Client: A lone tryptophan sits in this site on nicotinamide-nucleotide amidase from Actinomycetes, amid strands and helices.

The target is: MAQLSDENLIETIAERLAETGRTLSVAESLTCGRVASTLGSGPDTKTWLRGGVVAYQTEVKQRVLGVTPGPVVSARCAEELAVGVARLLESDISIATTGAGGPGPEEGEPEGTVFLGWSVDGVVGSERHDFDGEPAEILDQTVRQVLERLERLLRAT

The starting minibinder is: MSESEKPLVHLEIEINVKKLSEKIKEILDEAFEAAREIAKEKSLEKAEEKAKKILEKLKKEGKDKDVSVEVEEEGDVIKIALTIKKKN

Modelled complex:
Amino acid sequence: MAQLSDENLIETIAERLAETGRTLSVAESLTCGRVASTLGSGPDTKTWLRGGVVAYQTEVKQRVLGVTPGPVVSARCAEELAVGVARLLESDISIATTGAGGPGPEEGEPEGTVFLGWSVDGVVGSERHDFDGEPAEILDQTVRQVLERLERLLRAT
Amino acid sequence: MSESEKPLVHLEIEINVKKLSEKIKEILDEAFEAAREIAKEKSLEKAEEKAKKILEKLKKEGKDKDVSVEVEEEGDVIKIALTIKKKN
């Protein structure tokens, strides 16, 4: 029941953010607003969801979120997106998505190459995944991985 | 906090396998907690010590995978890089 598990993750994320008084922002490239929409379906979003930025094109990443020149399908870009959106939207926590969602490769990386970035408690982190499947499945897996990462980051708070 | 509150720890994780066991996910949680502690203490020696413990746990639980943990210091940033890949 992957669908029920997503709802439980969202509820857990919302509960922990509300209990700790912390706020969250998101920066999205390949997921193009699906992370924000998914999180926004949860409870009490006015208390914890600062918002998000869809930074789809490279120039938007650079101008709006301060991403430095270079590859956008990369750990560095994911990390900079997270730092940038946390600063811009003044959130305690941030998470970001960038990658080759397909169809086809991007920057020489095969479709399914996805990086998550996050900023929390003085740590900037990133993780690379090589997802299989069609573009729609790659995006589904990306959003699911964001939920899983957030839940695990919040367990320690 | 002031402008000097820049993150001093970067934790980069590369996962090249389709599924991770819950035990490996828990070890990754430990890596995040270690990074958080290192951000407070700002000690490369403690970062290397914690990285060694994390690597030993990953090798034990992930014998079917190639795993690595590397630590380096670049300026005032401590970078911890973890890799979990399929064995060749």
């Amino acid at each position: 029941m992957a669908q029920l598990s997503d709802e439980n993750l969202i509820e857990t994320i919302a509960e922990r953010l509300a209990e700790t008084g912390r706020t969250l922002s998101v920066a999205e490239s390949l997921t193009c607003g699906r992370v924000a929409s998914t999180l926004g379906s949860g409870p009490d979003t006015k208390t914890w969801l600062r918002g998000g930025v869809v930074a789809y094109q490279t120039e938007v990443k650079q101008r709006v979120l301060g991403v430095t020149p270079g590859p956008v399908v990369s750990a560095r870009c994911a990390e900079e997106l997270a730092v940038g959106v946390a600063r811009l939207l003044e959130s305690d926590i941030s998470i970001a998505t960038t990658g080759a969602g397909g169809p086809g490769p991007e920057e020489g990386e095969p479709e399914g190459t996805v990086f998550l970035g996050w900023s929390v408690d003085g740590v900037v982190g990133s993780e690379r995944h090589d997802f299989d499947g069609e573009p729609a499945e790659i995006l589904d897996q990306t959003v699911r991985q964001v939920l899983e990462r957030l839940e695990r980051l919040l367990r320690a708070t | 906090m002031s402008e000097s509150e820049k993150p001093l720890v970067h934790l980069e994780i590369e996962i090249n396998v389709k599924k991770l066991s819950e035990k490996i996910k828990e070890i990754l949680d430990e890596a995040f907690e270690a990074a958080r502690e290192i951000a407070k203490e700002k000690s490369l020696e403690k970062a290397e010590e914690k990285a060694k413990k994390i690597l030993e746990k990953l090798k034990k639980e992930g014998k079917d995978k190639d795993v690595s943990v590397e630590v380096e210091e670049e300026g005032d940033v401590i970078k911890i890089a973890l890799t979990i890949k399929k064995k060749n």

Consultant: Every structure and outcome here is a computed prediction, untested by experiment. The binder's first strand pairs with target Val124, Ser126 and Arg128, while its first helix meets target Val123, Arg152 and Leu153. Each trial mutates the working design, the best binder so far, and is compared with it.

Client: What about asparagine in place of Glu12, phenylalanine in place of Arg36 and leucine in place of Lys65?

Consultant: That scores below the start. Phe36 trades a salt bridge with target Asp121 for wider nonpolar contact, while binder Phe32 loses target Val120 and Val123. No single mutation can be blamed.

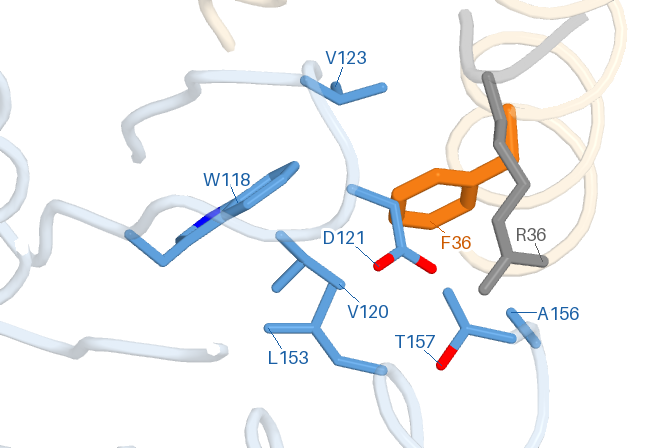
Phenylalanine (orange) in place of Arg36 (gray), with target Val120, Asp121 and Leu153 (blue). These views use one predicted model apiece and draw its polar contacts as dashes; the discussion ignores those that don't recur across predictions.

Client: Alanine in place of Val9, proline in place of Ile15 and glutamate in place of Lys60?

Consultant: The predicted effect is strongly negative, with no reliable placement. Ile15 hydrogen-bonds to the backbone of target Arg128; proline, lacking an amide hydrogen, probably disrupts that pairing.

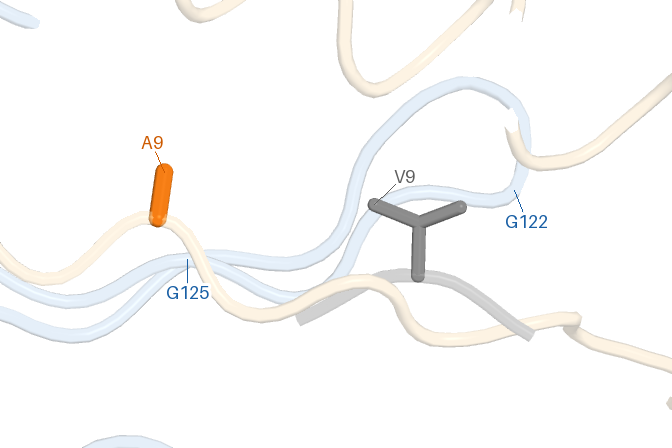
Alanine in place of Val9, overlaid on the earlier pose beside target Gly122 and Gly125.

Client: Glutamine in place of Leu11, alone?

Consultant: It is a poorer predicted binder. Backbone bonds to target Val124 and Ser126 survive, suggesting that the nonpolar side chain itself matters.

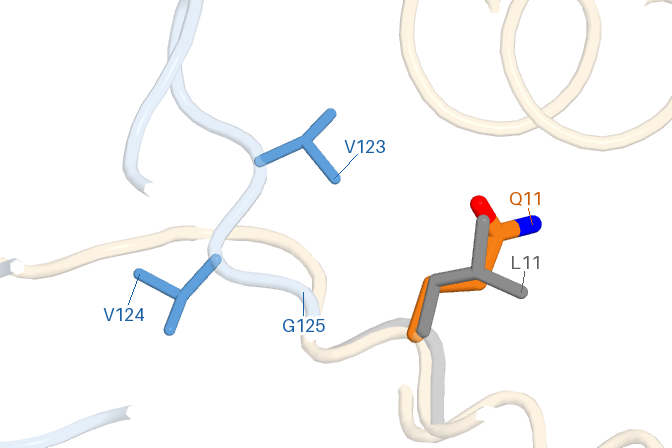
Glutamine in place of Leu11, with target Val123 and Val124.

Client: Proline in place of Ile13, leucine in place of Glu14, glutamate in place of Ala35 and tyrosine in place of Arg36?

Consultant: This scores far below the start, and its position is uncertain. Proline plausibly breaks the pairing with target Ser126 and Arg128, though Glu35 also brings charge toward nonpolar target Val123.

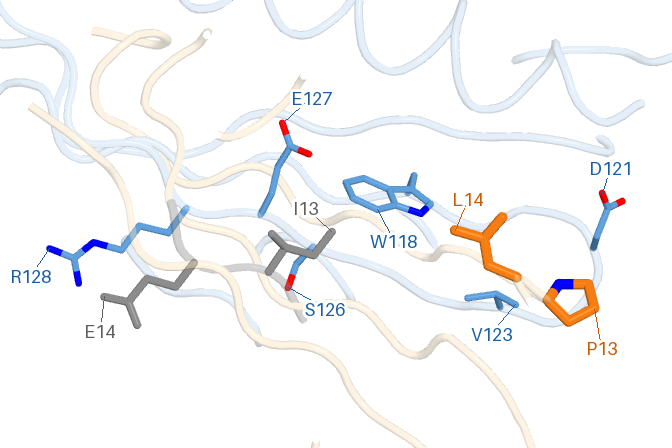
Proline in place of Ile13 and leucine in place of Glu14, overlaid on the earlier pose near target Ser126 and Arg128.

Client: Just threonine in place of Glu12?

Consultant: The predicted effect is negative. A hydrogen bond to target Glu79 replaces an encounter between like charges, which looks helpful, so the contacts don't explain it.

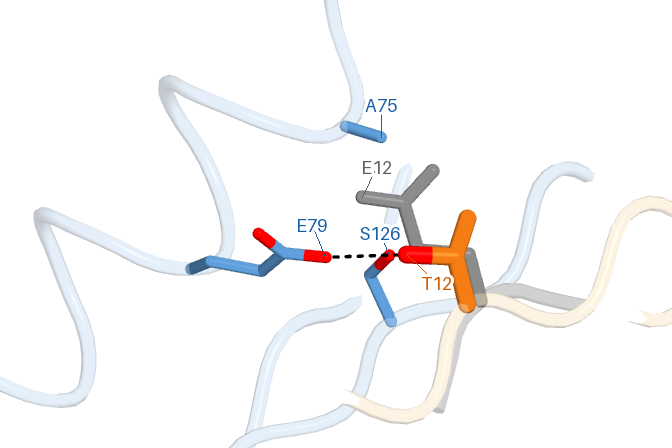
Threonine in place of Glu12, with target Glu79 and Ser126.

Client: Tryptophan in place of Glu22, and glutamate in place of both Asp29 and Arg36?

Consultant: A much poorer predicted binder results, without a dependable pose. All three original residues form salt bridges, to target Arg152 or Asp121, and Glu36 may repel that aspartate.

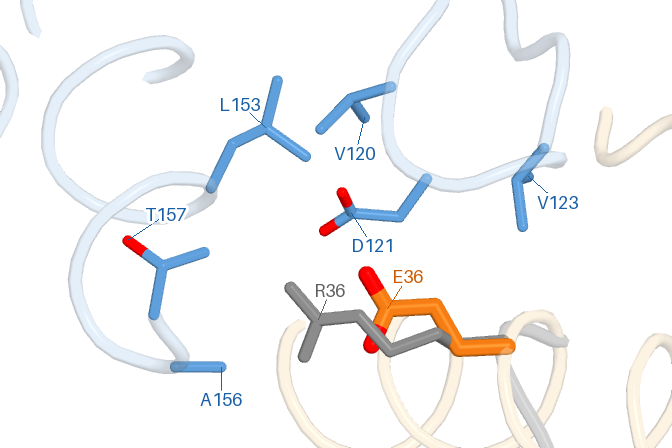
Glutamate in place of Arg36, overlaid on the earlier pose near target Asp121 and Val123.

Client: Tyrosine in place of both Leu11 and Asn16, glutamine in place of Ile15 and arginine in place of Lys18?

Consultant: It scores far below the working design. No clear arrangement emerges; losing two aliphatic side chains from the pairing strand may contribute.

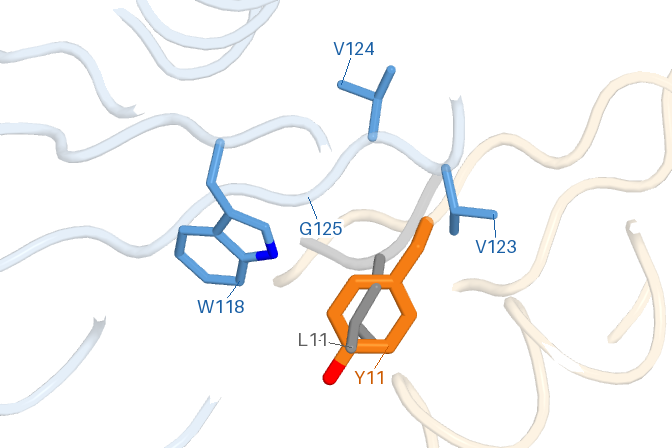
Tyrosine in place of Leu11, with target Trp118 and Val124.

Client: Lysine in place of Glu3, alanine in place of Pro7, isoleucine in place of Val9 and proline in place of Lys63?

Consultant: The predicted effect is sharply negative. Ala7 only grazes target Val124, but Ile9 keeps its backbone bond there and Lys3 reaches target Asp92. The drop's size is unexplained.

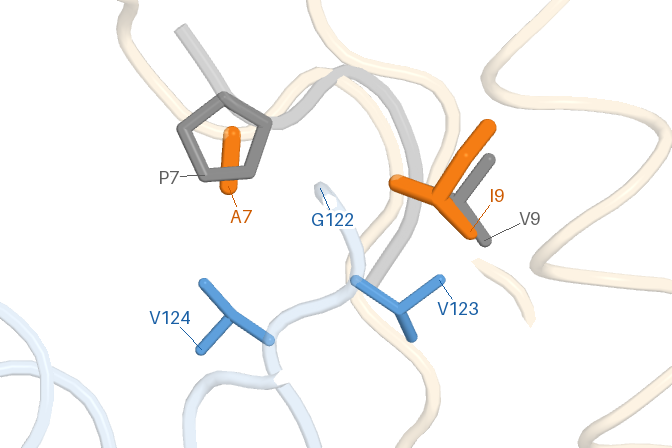
Isoleucine in place of Val9 and alanine in place of Pro7, with target Val123 and Val124.

Client: Arginine in place of Glu12, aspartate in place of Asn16, and glutamate in place of both Asp29 and Ala39?

Consultant: That is a far poorer predicted binder. Arginine might complement target Glu79, and Glu29 might disturb the bridge to target Arg152, but the structure is too uncertain to tell.

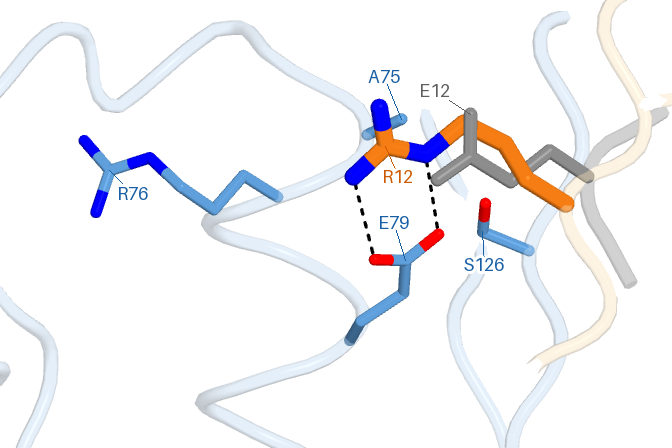
Arginine in place of Glu12, with target Arg76 and Glu79.

Client: Alanine in place of Val9, tyrosine in place of His10, aspartate in place of Glu14 and phenylalanine in place of Arg36?

Consultant: This scores above the start and becomes the working design. Asp14 gains a salt bridge to target Arg128, Phe36 reaches target Val120 and Thr157, and binder Leu8 pairs with target Gly122. Credit belongs to the combination, since Ala9 and Phe36 also appear in losing trials.

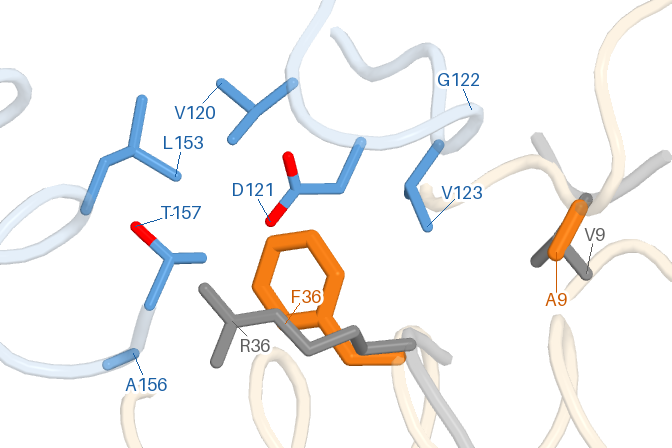
Phenylalanine in place of Arg36 and alanine in place of Val9, with target Val120, Gly122 and Val123.

Client: Leucine in place of Phe32, alone?

Consultant: The predicted effect is positive, so the mutation stays. Leucine keeps target Trp118 and Leu153 while exchanging target Arg149 for Arg152 and Ala156. The smaller side chain apparently fits this nonpolar patch better, even though binder Glu22 loses its salt bridge.

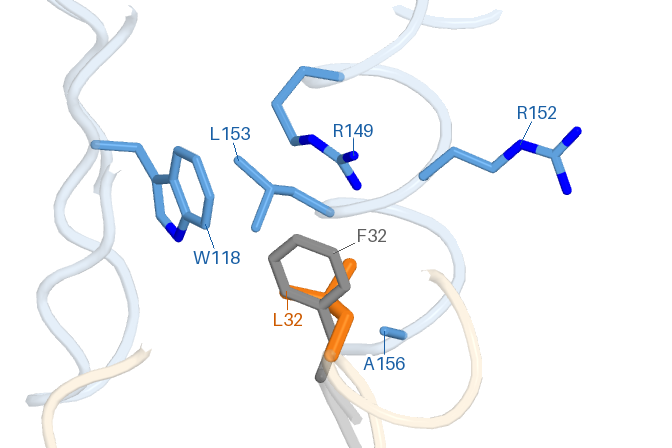
Leucine in place of Phe32, with target Trp118, Leu153 and Ala156.

Client: Isoleucine in place of Glu12, aspartate in place of both Lys18 and Glu73, and glutamine in place of Phe36?

Consultant: It scores far below the working design. The binder shifts to target Asp44, Val53 and Tyr56. In the original position, Asp18 would probably repel target Asp132, lysine's partner, and glutamine would sacrifice aromatic packing.

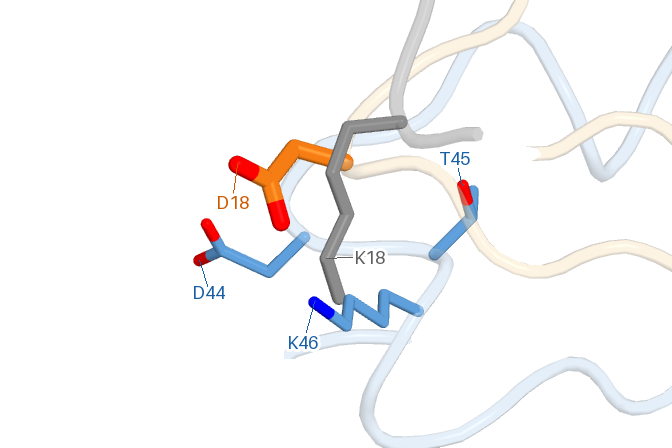
Aspartate in place of Lys18 near target Asp44 and Thr45, with the old binder overlaid on the new pose.

Client: Leucine in place of Pro7, serine in place of Ala9, valine in place of Ile13 and alanine in place of Glu22?

Consultant: This makes a much poorer predicted binder. Val13 preserves isoleucine's contacts, but backbone bonds to target Gly122 and the bridge to target Arg128 disappear, suggesting a loosened strand.

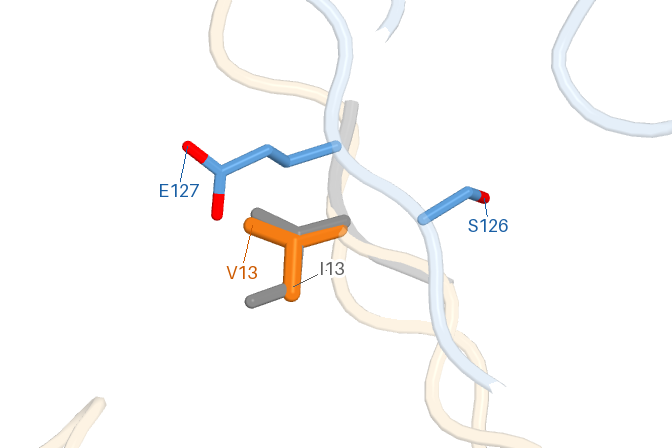
Valine in place of Ile13, with target Ser126 and Glu127.

Client: Proline in place of Leu11, valine in place of Asp14, arginine in place of Lys25 and tyrosine in place of Phe36?

Consultant: The predicted effect is heavily negative, leaving no trustworthy complex. Proline likely interrupts pairing with target Val124 and Ser126, and valine cannot form the salt bridge with target Arg128.

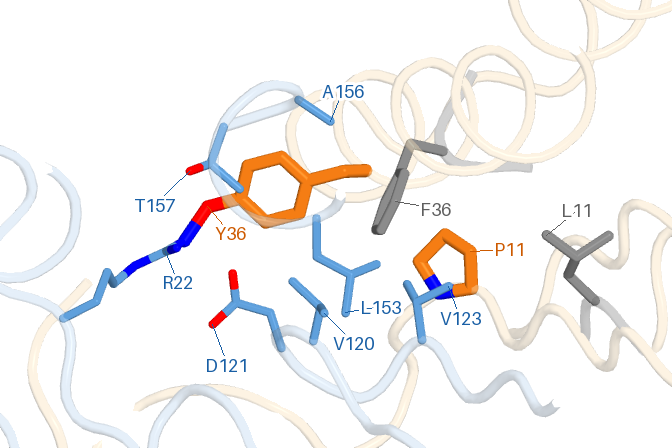
Tyrosine in place of Phe36 and proline in place of Leu11, with target Val120 and Val123.

Client: Only arginine in place of Ile13?

Consultant: That alone scores far below the working design. Backbone bonds from this position to target Ser126 and Arg128 vanish. A long, charged side chain seems unable to substitute for nonpolar, strand-favoring isoleucine.

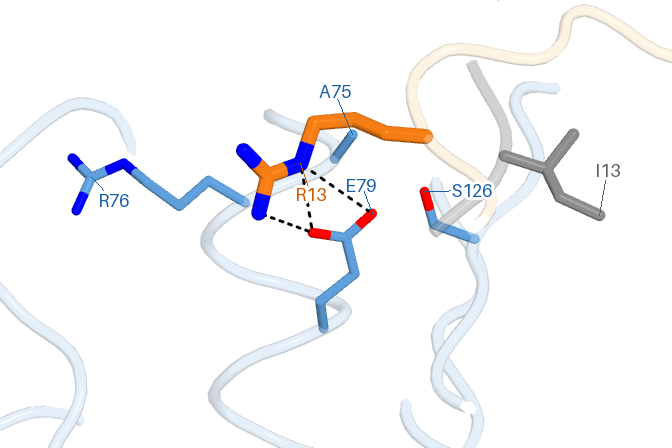
Arginine in place of Ile13 near target Glu79 and Ser126, with the old binder overlaid on the new pose.

Client: Arginine in place of Lys6, serine in place of Tyr10 and phenylalanine in place of Leu32?

Consultant: It is a poorer predicted binder. Phe32 returns to target Arg149 and leaves Ala156, while Ser10 swaps packing against target Val124 for a hydrogen bond. This fits the earlier preference for leucine without isolating it.

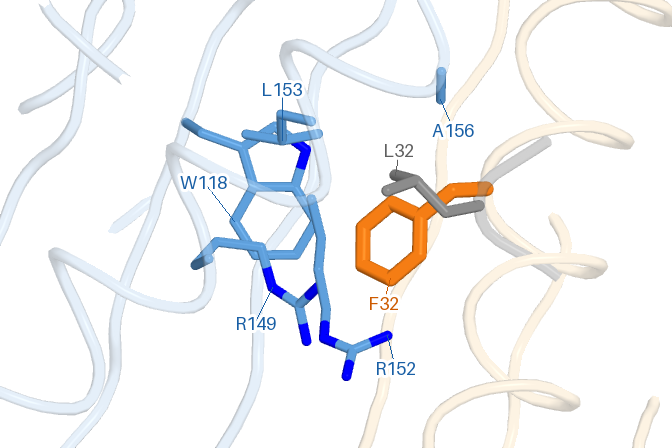
Phenylalanine in place of Leu32, with target Trp118 and Arg149.

Client: Alanine in place of both Pro7 and Val77, and arginine in place of Asn16?

Consultant: This is a better predicted binder, and all three carry forward. Arg16 lies against target Arg128 despite their like charges, and binder Asp14 loses its bridge there. Gains elsewhere may compensate: binder Lys18 hydrogen-bonds to target Asp130, and binder Glu22 bridges to target Arg152 again.

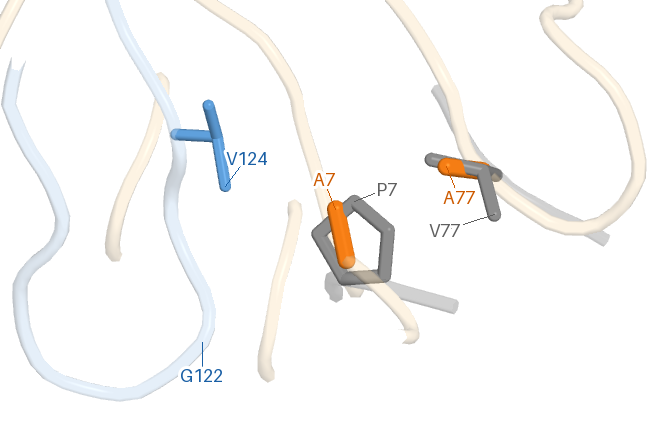
Alanine in place of Pro7 and Val77, with target Gly122 and Val124.

Client: Alanine in place of Leu11, asparagine in place of Asp14, leucine in place of Lys25 and lysine in place of Asp29?

Consultant: It scores far below the working design and cannot be placed reliably. Alanine probably loses leucine's contact with target Trp118, while the helix mutations remove salt-bridge partners of target Glu148 and Arg152.

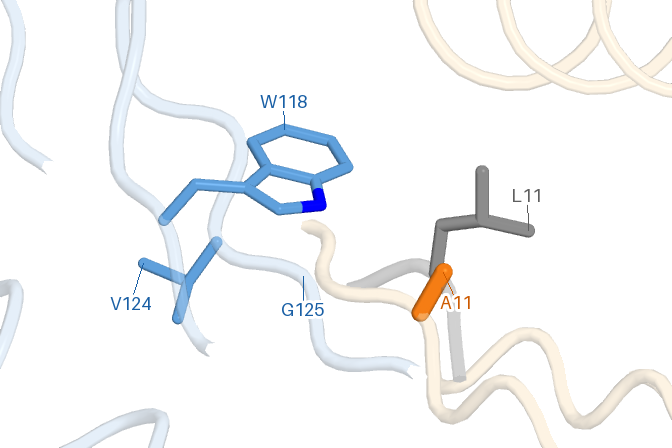
Alanine in place of Leu11, overlaid on the earlier pose near target Trp118 and Val124.

Client: Which design is best overall?

Consultant: The one carrying Ala7, Ala9, Tyr10, Asp14, Arg16, Leu32, Phe36 and Ala77. It scores far above the start, with a confidently predicted interface.

Its sequence is: MSESEKALAYLEIDIRVKKLSEKIKEILDEALEAAFEIAKEKSLEKAEEKAKKILEKLKKEGKDKDVSVEVEEEGDAIKIALTIKKKN

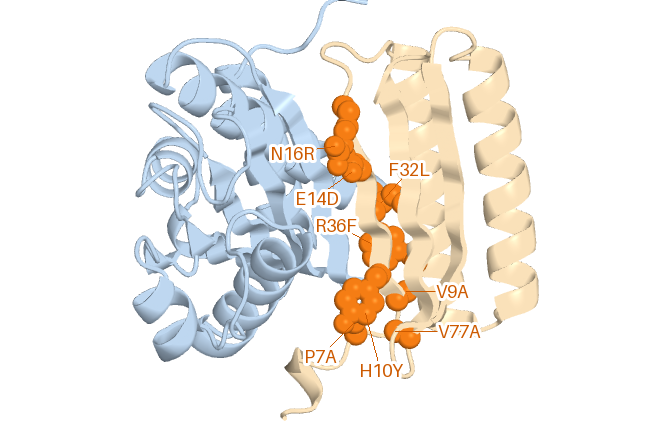
The final complex, with the target pale blue, the binder pale orange and mutated side chains as orange spheres.

Client: So what does this target want?

Consultant: The predictions favor a binder strand whose backbone, at positions 8, 9, 11, 13 and 15, pairs along target Gly122 to Arg128. Aliphatic side chains suit it, most clearly Leu11 and Ile13, where single polar or charged replacements score lower.

On the binder's helix, they favor leucine over phenylalanine at 32, against target Trp118 and Leu153. Phe36 covers target Val120 and Val123, though its support comes only from a combination. Complementary charges surround this core: binder Lys18 with target Asp132, binder Lys25 with target Glu148, and binder Glu22 and Asp29 with target Arg152.

The combined trials argue against proline in the pairing strand and against reversing salt-bridge charges. Nor does every apparent repulsion need fixing: each variant replacing binder Glu12, beside target Glu79, scores lower.